User: The target is a ketosteroid isomerase from Bacteroidota, and the design is an 83-residue minibinder.

Target sequence: MENQIHNLIKKAYLAFNSRDISTALSTFHENVEWPKAFEGGYVNGHKEIREYWTRQWTEINAIVEPISIIEISKQKYEVKLHQLVKDLQGEILFDGIIKHIFTVKDNLLSRMDIELD

Starting binder: SNGMSAAEMIPDLRRKADAIEGDPGRSLRAQRKARKLKRVLQFLKNLFEQQMARAGGDAEKARIDELHRRALRSADAFREGIR

Backbone model:
Amino acid sequence: MENQIHNLIKKAYLAFNSRDISTALSTFHENVEWPKAFEGGYVNGHKEIREYWTRQWTEINAIVEPISIIEISKQKYEVKLHQLVKDLQGEILFDGIIKHIFTVKDNLLSRMDIELD
Amino acid sequence: SNGMSAAEMIPDLRRKADAIEGDPGRSLRAQRKARKLKRVLQFLKNLFEQQMARAGGDAEKARIDELHRRALRSADAFREGIR
């Protein structure tokens, strides 16, 4: 069970990094809550995430590389990761270590929150 | 540095970045760097507000403030380097 959620999270990151929206969404609950890191607020559900990520990729290129994944409480996982974000001209907008806090529901990722490490 | 919280640093740096972006006497490169800074500041503001809203007590809020002040000092150094 623990390995299943770790693999789910890794799958989500690999899919995001390759811009494979459909695969990334397959790891998300239908009622997933996802932060709009550079716009503020949250989007909800698969349709809004697809719209947000598609729009965001017209502005930036982002790569997320997990360093560690740990279960911090029931149904919650902390991911420490390296995030690199560039604008379309190649200038670095962000390069640092951050945390993603995933909430799990029905063995799917149902919420992500971002924290500074 | 001890005199400003993260909550105070964010709008202060935003005003400074706006001033560079809107200055017709600055190069296009400087204006682009100011826009980059504003994107970073928006990211930090969003994280700060989310973390503070979810914080359970004063110790956690103090930690969040310190982490954000550190990131904001780095952002200010970037701003000072805009030519």

What does the site look like?

Expert: It spans strands and loops. The target offers nonpolar side chains at Ala37, Phe38, Leu93, Phe94, Ile114 and Leu116, with acidic residues nearby. The binder meets it mainly through helix 2, with some contact from helix 3. All structures and binding outcomes here are computed, not measured. Each trial makes one edit to the parent sequence, meaning the best design so far.

User: What does N46K do in helix 2?

Expert: N46K makes a poorer predicted binder. Binder Asn46 hydrogen-bonds to the backbone of target Ala37 and rests against target Gly40. The lysine variant cannot be placed reliably, so its contacts are unknown. A short amide probably suits this close approach to the backbone better than a long, charged chain. Asn46 stays.

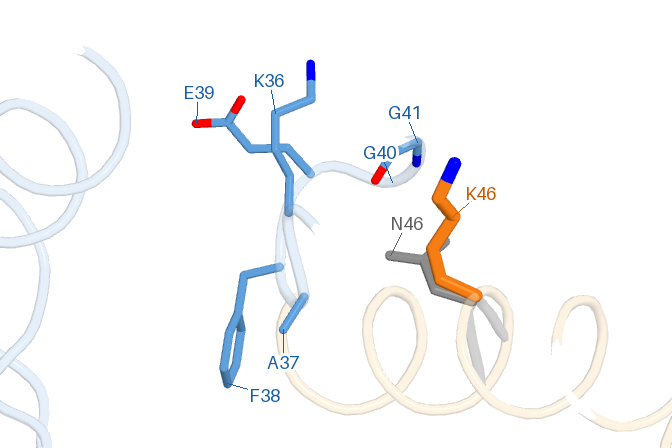
N46K, overlaid on the parent sequence's pose near target Ala37 and Gly40, with the old side chain gray, the new one orange and target residues blue. The close-ups each come from a single predicted structure, whose polar contacts are dashed; the text counts only contacts that most of the models share.

User: And L47T, next door?

Expert: The L47T variant is a far better predicted binder and becomes the parent sequence. Leucine lies against target Ile114 and Leu116, whereas threonine meets Ile114 and Glu115. Elsewhere, binder Gln42 gains contact with target Phe38 and Glu39, and binder Phe43 reaches target Ile98. Binder Lys36 loses its hydrogen bond to the target's Ile92 backbone, binder Arg39 leaves target Leu93, and binder Arg54 is no longer near the like charge of target Lys76. The smaller side chain may let the helix settle differently.

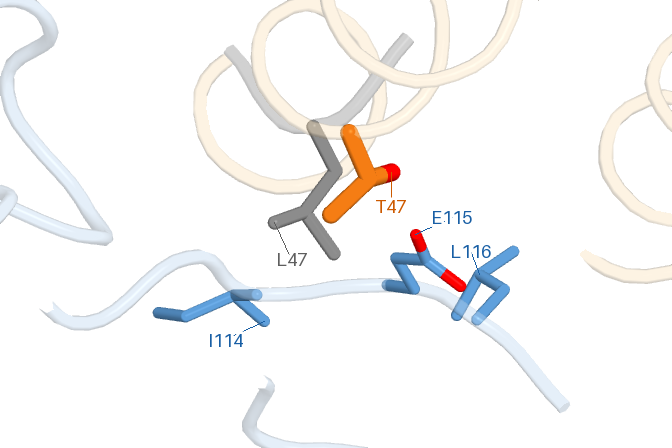
L47T beside target Ile114, Glu115 and Leu116.

User: How does Q50V fare, a turn further along?

Expert: With Q50V, predicted binding is about the same. Glutamine hydrogen-bonds to target Tyr42, while valine only grazes target Ile114, and binder Leu67 picks up contact with target Leu116. That hydrogen bond seems dispensable, though the edit is not kept.

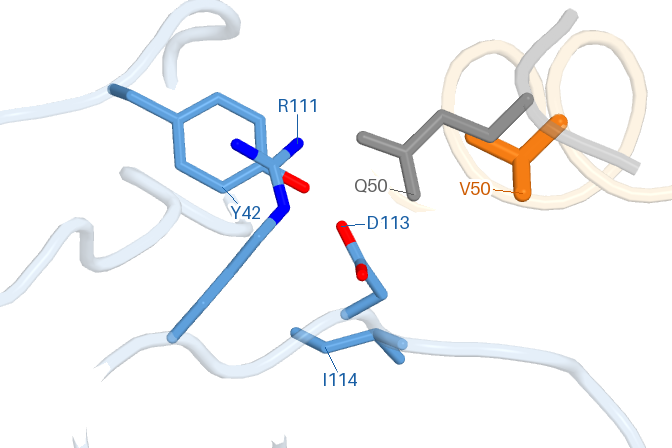
Q50V near target Tyr42 and Ile114.

User: What about A71I in helix 3?

Expert: A71I gives a poorer predicted binder and is set aside. Alanine hardly reaches target Leu116. Isoleucine makes fuller contact with it, but binder Leu44 loses that same partner, and binder Thr47 loses target Glu115. The added bulk may displace useful contacts from helix 2.

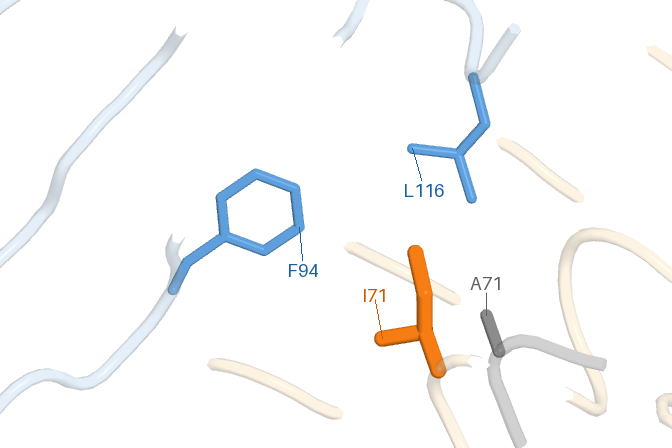
A71I with target Phe94 and Leu116.

User: What happens with Q51Y in helix 2?

Expert: Q51Y is a far poorer predicted binder, so Gln51 stays. This binder glutamine lies along target Glu115 and hydrogen-bonds to the backbone of target Leu116. No dependable placement emerges for the tyrosine variant. Plausibly, a bulky ring cannot reproduce the flexible amide's fit against the strand.

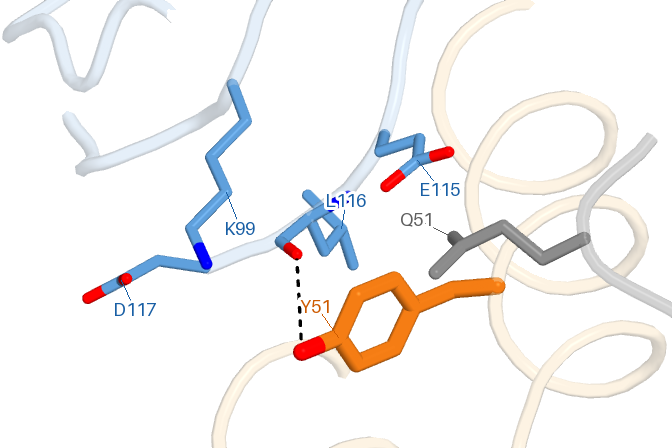
Q51Y near target Glu115, Leu116 and Asp117.

User: How does L67I in helix 3 compare?

Expert: L67I leaves predicted binding essentially unchanged. Leucine contacts target Asp117, and isoleucine contacts neighboring Leu116 instead. Either nonpolar shape appears acceptable, and the parent sequence keeps leucine.

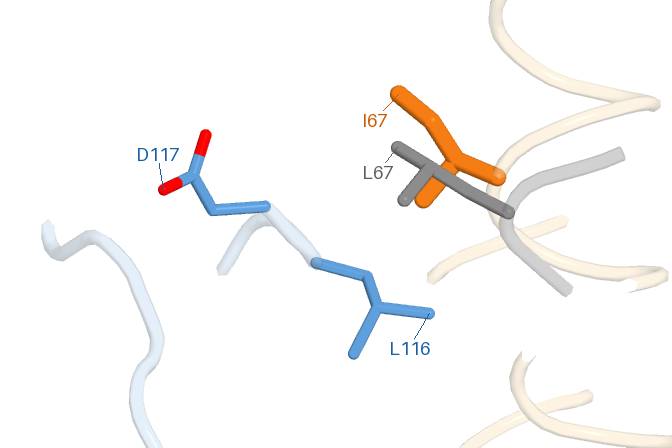
L67I beside target Leu116 and Asp117.

User: And L67K at the same position?

Expert: The result of L67K is a poorer predicted binder, which is dropped. Lysine retains the contact with target Asp117 and adds a hydrogen bond to its backbone, so the contacts alone do not explain the decline. Partly shielding a charge from water may cost more than the bond returns.

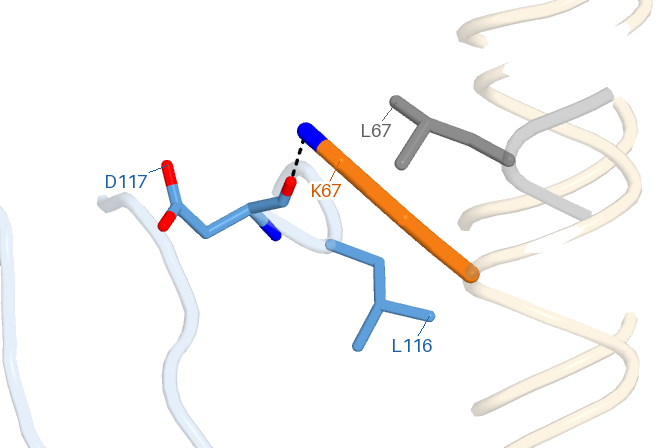
L67K beside target Leu116 and Asp117.

User: What does A17L do in helix 1?

Expert: A17L yields a better predicted binder and joins L47T in the parent sequence. Neither alanine nor leucine has a consistent target contact here. On helix 2, however, binder Arg35 and Lys36 gain salt bridges to target Glu59, and Lys36 also hydrogen-bonds to its backbone. The effect is presumably indirect, perhaps through how the binder's helices fit together.

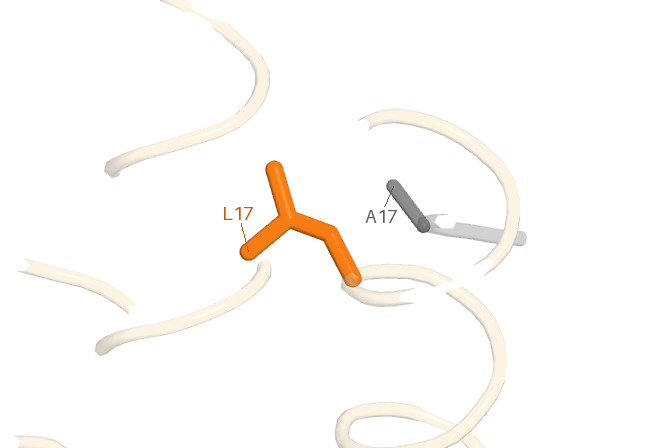
A17L, with no target residue close enough to be drawn.

User: What about R54H in helix 2?

Expert: R54H is a comparable predicted binder and is not carried forward. Arginine sits near target Arg111, another positive charge, while histidine has no lasting contact with the target. Removing that possible repulsion brings no evident benefit.

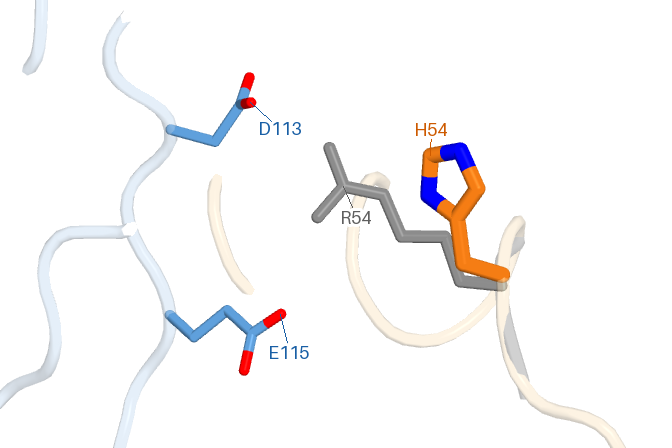
R54H with target Asp113 and Glu115.

User: How does F78I in helix 3 turn out?

Expert: With F78I the design is a better predicted binder, and the parent sequence takes the edit. Phenylalanine touches target Ile92 and Leu93, and isoleucine touches only Leu93. Losing a contact does not explain the gain, although a compact aliphatic side chain may fit more comfortably against that leucine.

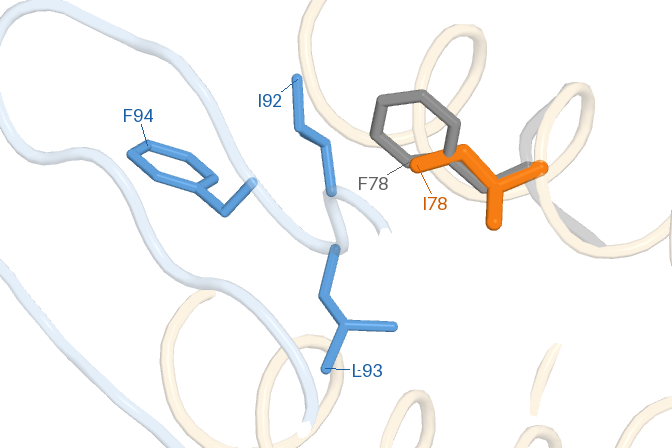
F78I near target Ile92, Leu93 and Phe94.

User: And H68Y, on the same helix?

Expert: H68Y produces a poorer predicted binder, so His68 remains. Both rings contact target Leu116, and tyrosine adds a hydrogen bond to its backbone. Binder Lys36 gains target Leu93, binder Arg39 switches its salt bridge from target Glu39 to Glu59, and binder Arg54 leaves target Arg111 to pair with Glu115. However, binder Leu44 loses target Leu116, as it does with A71I. That nonpolar contact may matter more than the additions.

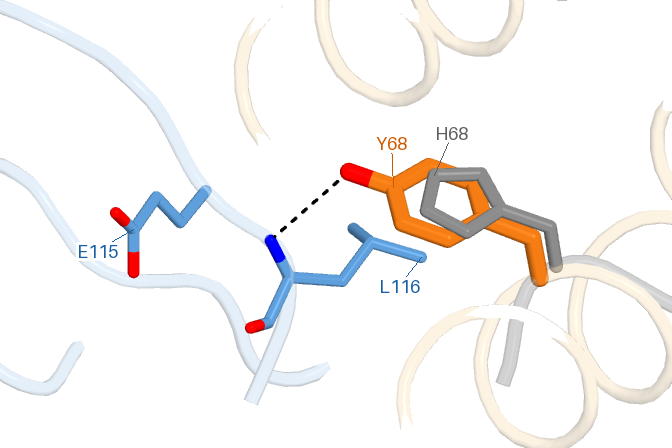
H68Y beside target Glu115 and Leu116.

User: What does L67D do, one residue earlier?

Expert: L67D is a poorer predicted binder and is discarded. In the current parent sequence, leucine rests against target Leu116 and Asp117, while aspartate scarcely reaches either. It is shorter and brings a negative charge toward an acidic residue. With isoleucine tolerated and both charges unfavorable, this position appears to prefer a nonpolar side chain.

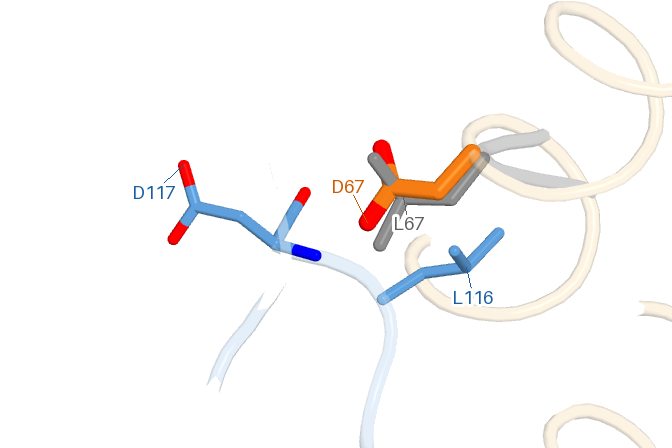
L67D beside target Leu116 and Asp117.

User: What happens with F43L in the middle of helix 2?

Expert: Predicted binding holds roughly level with F43L, which is not adopted. Phenylalanine contacts target Ala37, Phe38, Phe94, Ile98 and Ile114, and leucine keeps Ala37, Phe38 and Ile114. Binder Arg54 gains a salt bridge to target Glu115, while binder Arg39 loses its bridge to target Glu39. A smaller hydrophobic group seems sufficient for this patch.

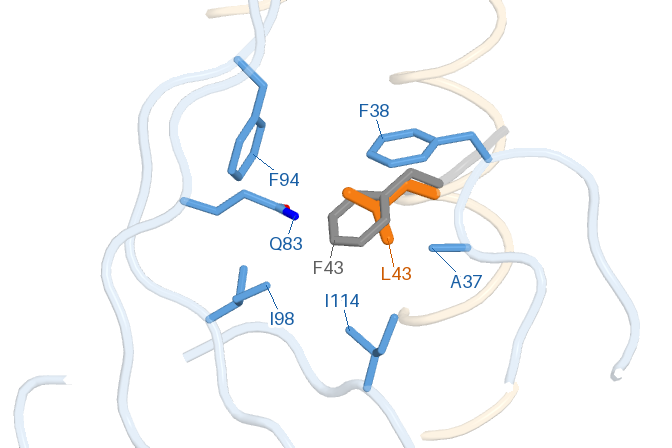
F43L among target Ala37, Phe38, Phe94, Ile98 and Ile114.

User: And F43M?

Expert: F43M is also about as good a predicted binder as the parent sequence, which keeps Phe43. Of the ring's target partners, methionine retains only Phe38 and Phe94. Together with leucine, it suggests that this position accepts several nonpolar shapes and does not require an aromatic ring.

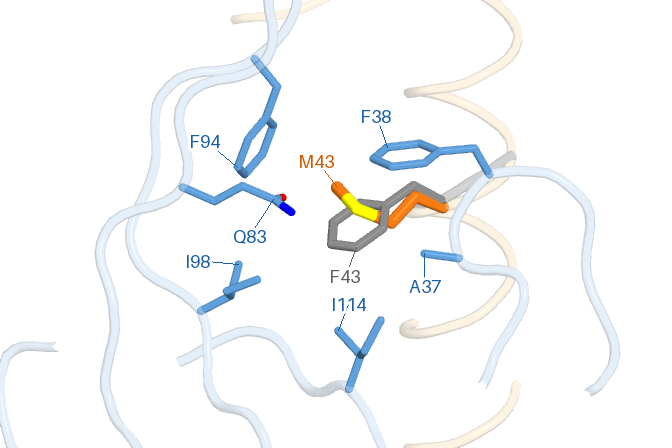
F43M among target Ala37, Phe38, Phe94, Ile98 and Ile114.

User: How does K36A, earlier in helix 2, compare?

Expert: K36A makes a better predicted binder and enters the parent sequence. Lysine lies against target Glu59 and hydrogen-bonds to its backbone, whereas alanine only brushes target Glu59, Ile60, Asp87 and Leu93. Binder Arg29 now contacts target Gln89, and binder Val40 reaches target Val85. Binder Arg39 trades its salt bridge with target Glu39 for one with Glu59, and binder Arg54 moves clear of target Arg111. Trimming the long side chain may give its neighbors room to engage.

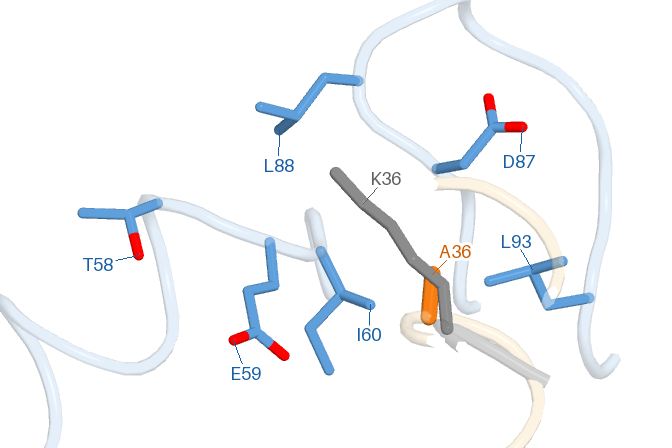
K36A near target Glu59, Ile60, Asp87 and Leu93.

User: What about R29Q on that helix?

Expert: R29Q makes little difference to predicted binding, and Arg29 stays. Arginine contacts target Gln89 and forms a salt bridge with target Glu91, while glutamine only skims both. This charge pair may contribute little, as is common where water competes for the charges.

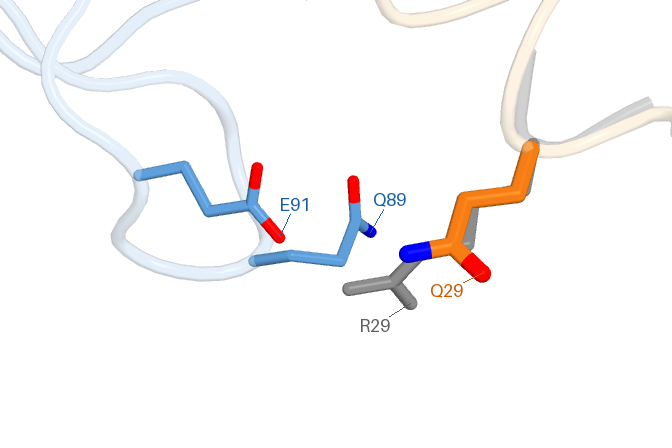
R29Q near target Gln89 and Glu91.

User: What does T47W do, also in helix 2?

Expert: The T47W variant is a poorer predicted binder, so threonine is retained. Tryptophan keeps threonine's contacts with target Ile114 and Glu115, adds Ile98 and Leu116, and hydrogen-bonds to the Ile114 backbone. But binder Leu44 and Leu67 both lose target Leu116, and binder Gln51 loses target Glu115. Since threonine outranks both leucine and tryptophan, a small residue here probably lets the surrounding side chains seat better.

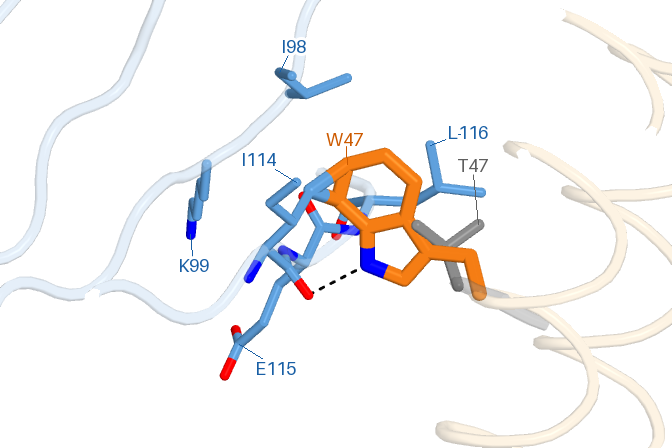
T47W near target Ile98, Ile114, Glu115 and Leu116.

User: Which design ranks highest overall?

Expert: The one carrying A17L, K36A, L47T and F78I. It is a far better predicted binder than the start, and its interface is modelled with confidence.

Final binder: SNGMSAAEMIPDLRRKLDAIEGDPGRSLRAQRKARALKRVLQFLKNTFEQQMARAGGDAEKARIDELHRRALRSADAIREGIR

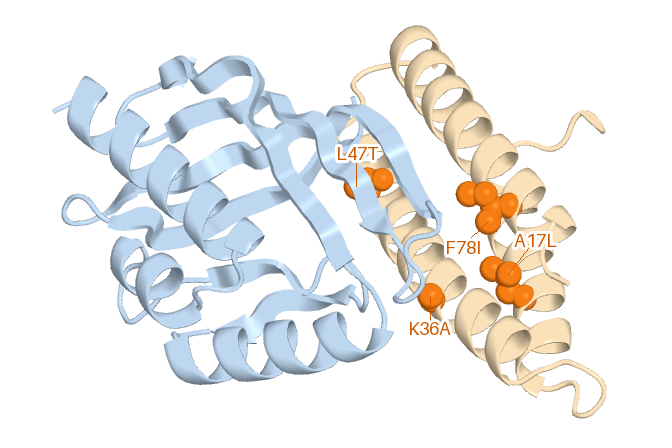
The final complex, with the target pale blue, the binder pale orange and side chains that differ from the start as orange spheres.

User: What does this target want from a binder?

Expert: The predictions favor a helix that combines nonpolar contact with hydrogen bonds to the target's backbone. Binder Leu37 and Val40, joined by a compact Ile78 from helix 3, cover target Leu93. Binder position 43 faces the patch around target Phe38 and accepts phenylalanine, leucine or methionine. Binder Leu44, His68 and a nonpolar residue at 67 surround target Leu116.

The amides of binder Asn46 and Gln51 bond to the backbone at target Ala37 and Leu116 and look worth preserving, though each is compared with only one replacement. Small side chains are favored at binder positions 36 and 47, as is leucine at 17, away from the interface. Binder Arg35 and Arg39 pair with target Glu59, while binder positions 29, 50 and 54 tolerate the substitutions tried.

The predictions disfavor lysine at binder position 46, tyrosine at 51, either charge at 67, and extra bulk at 47, 68 or 71. A larger residue can gain contacts of its own and still lower predicted binding, apparently by costing its neighbors their hold on target Leu116.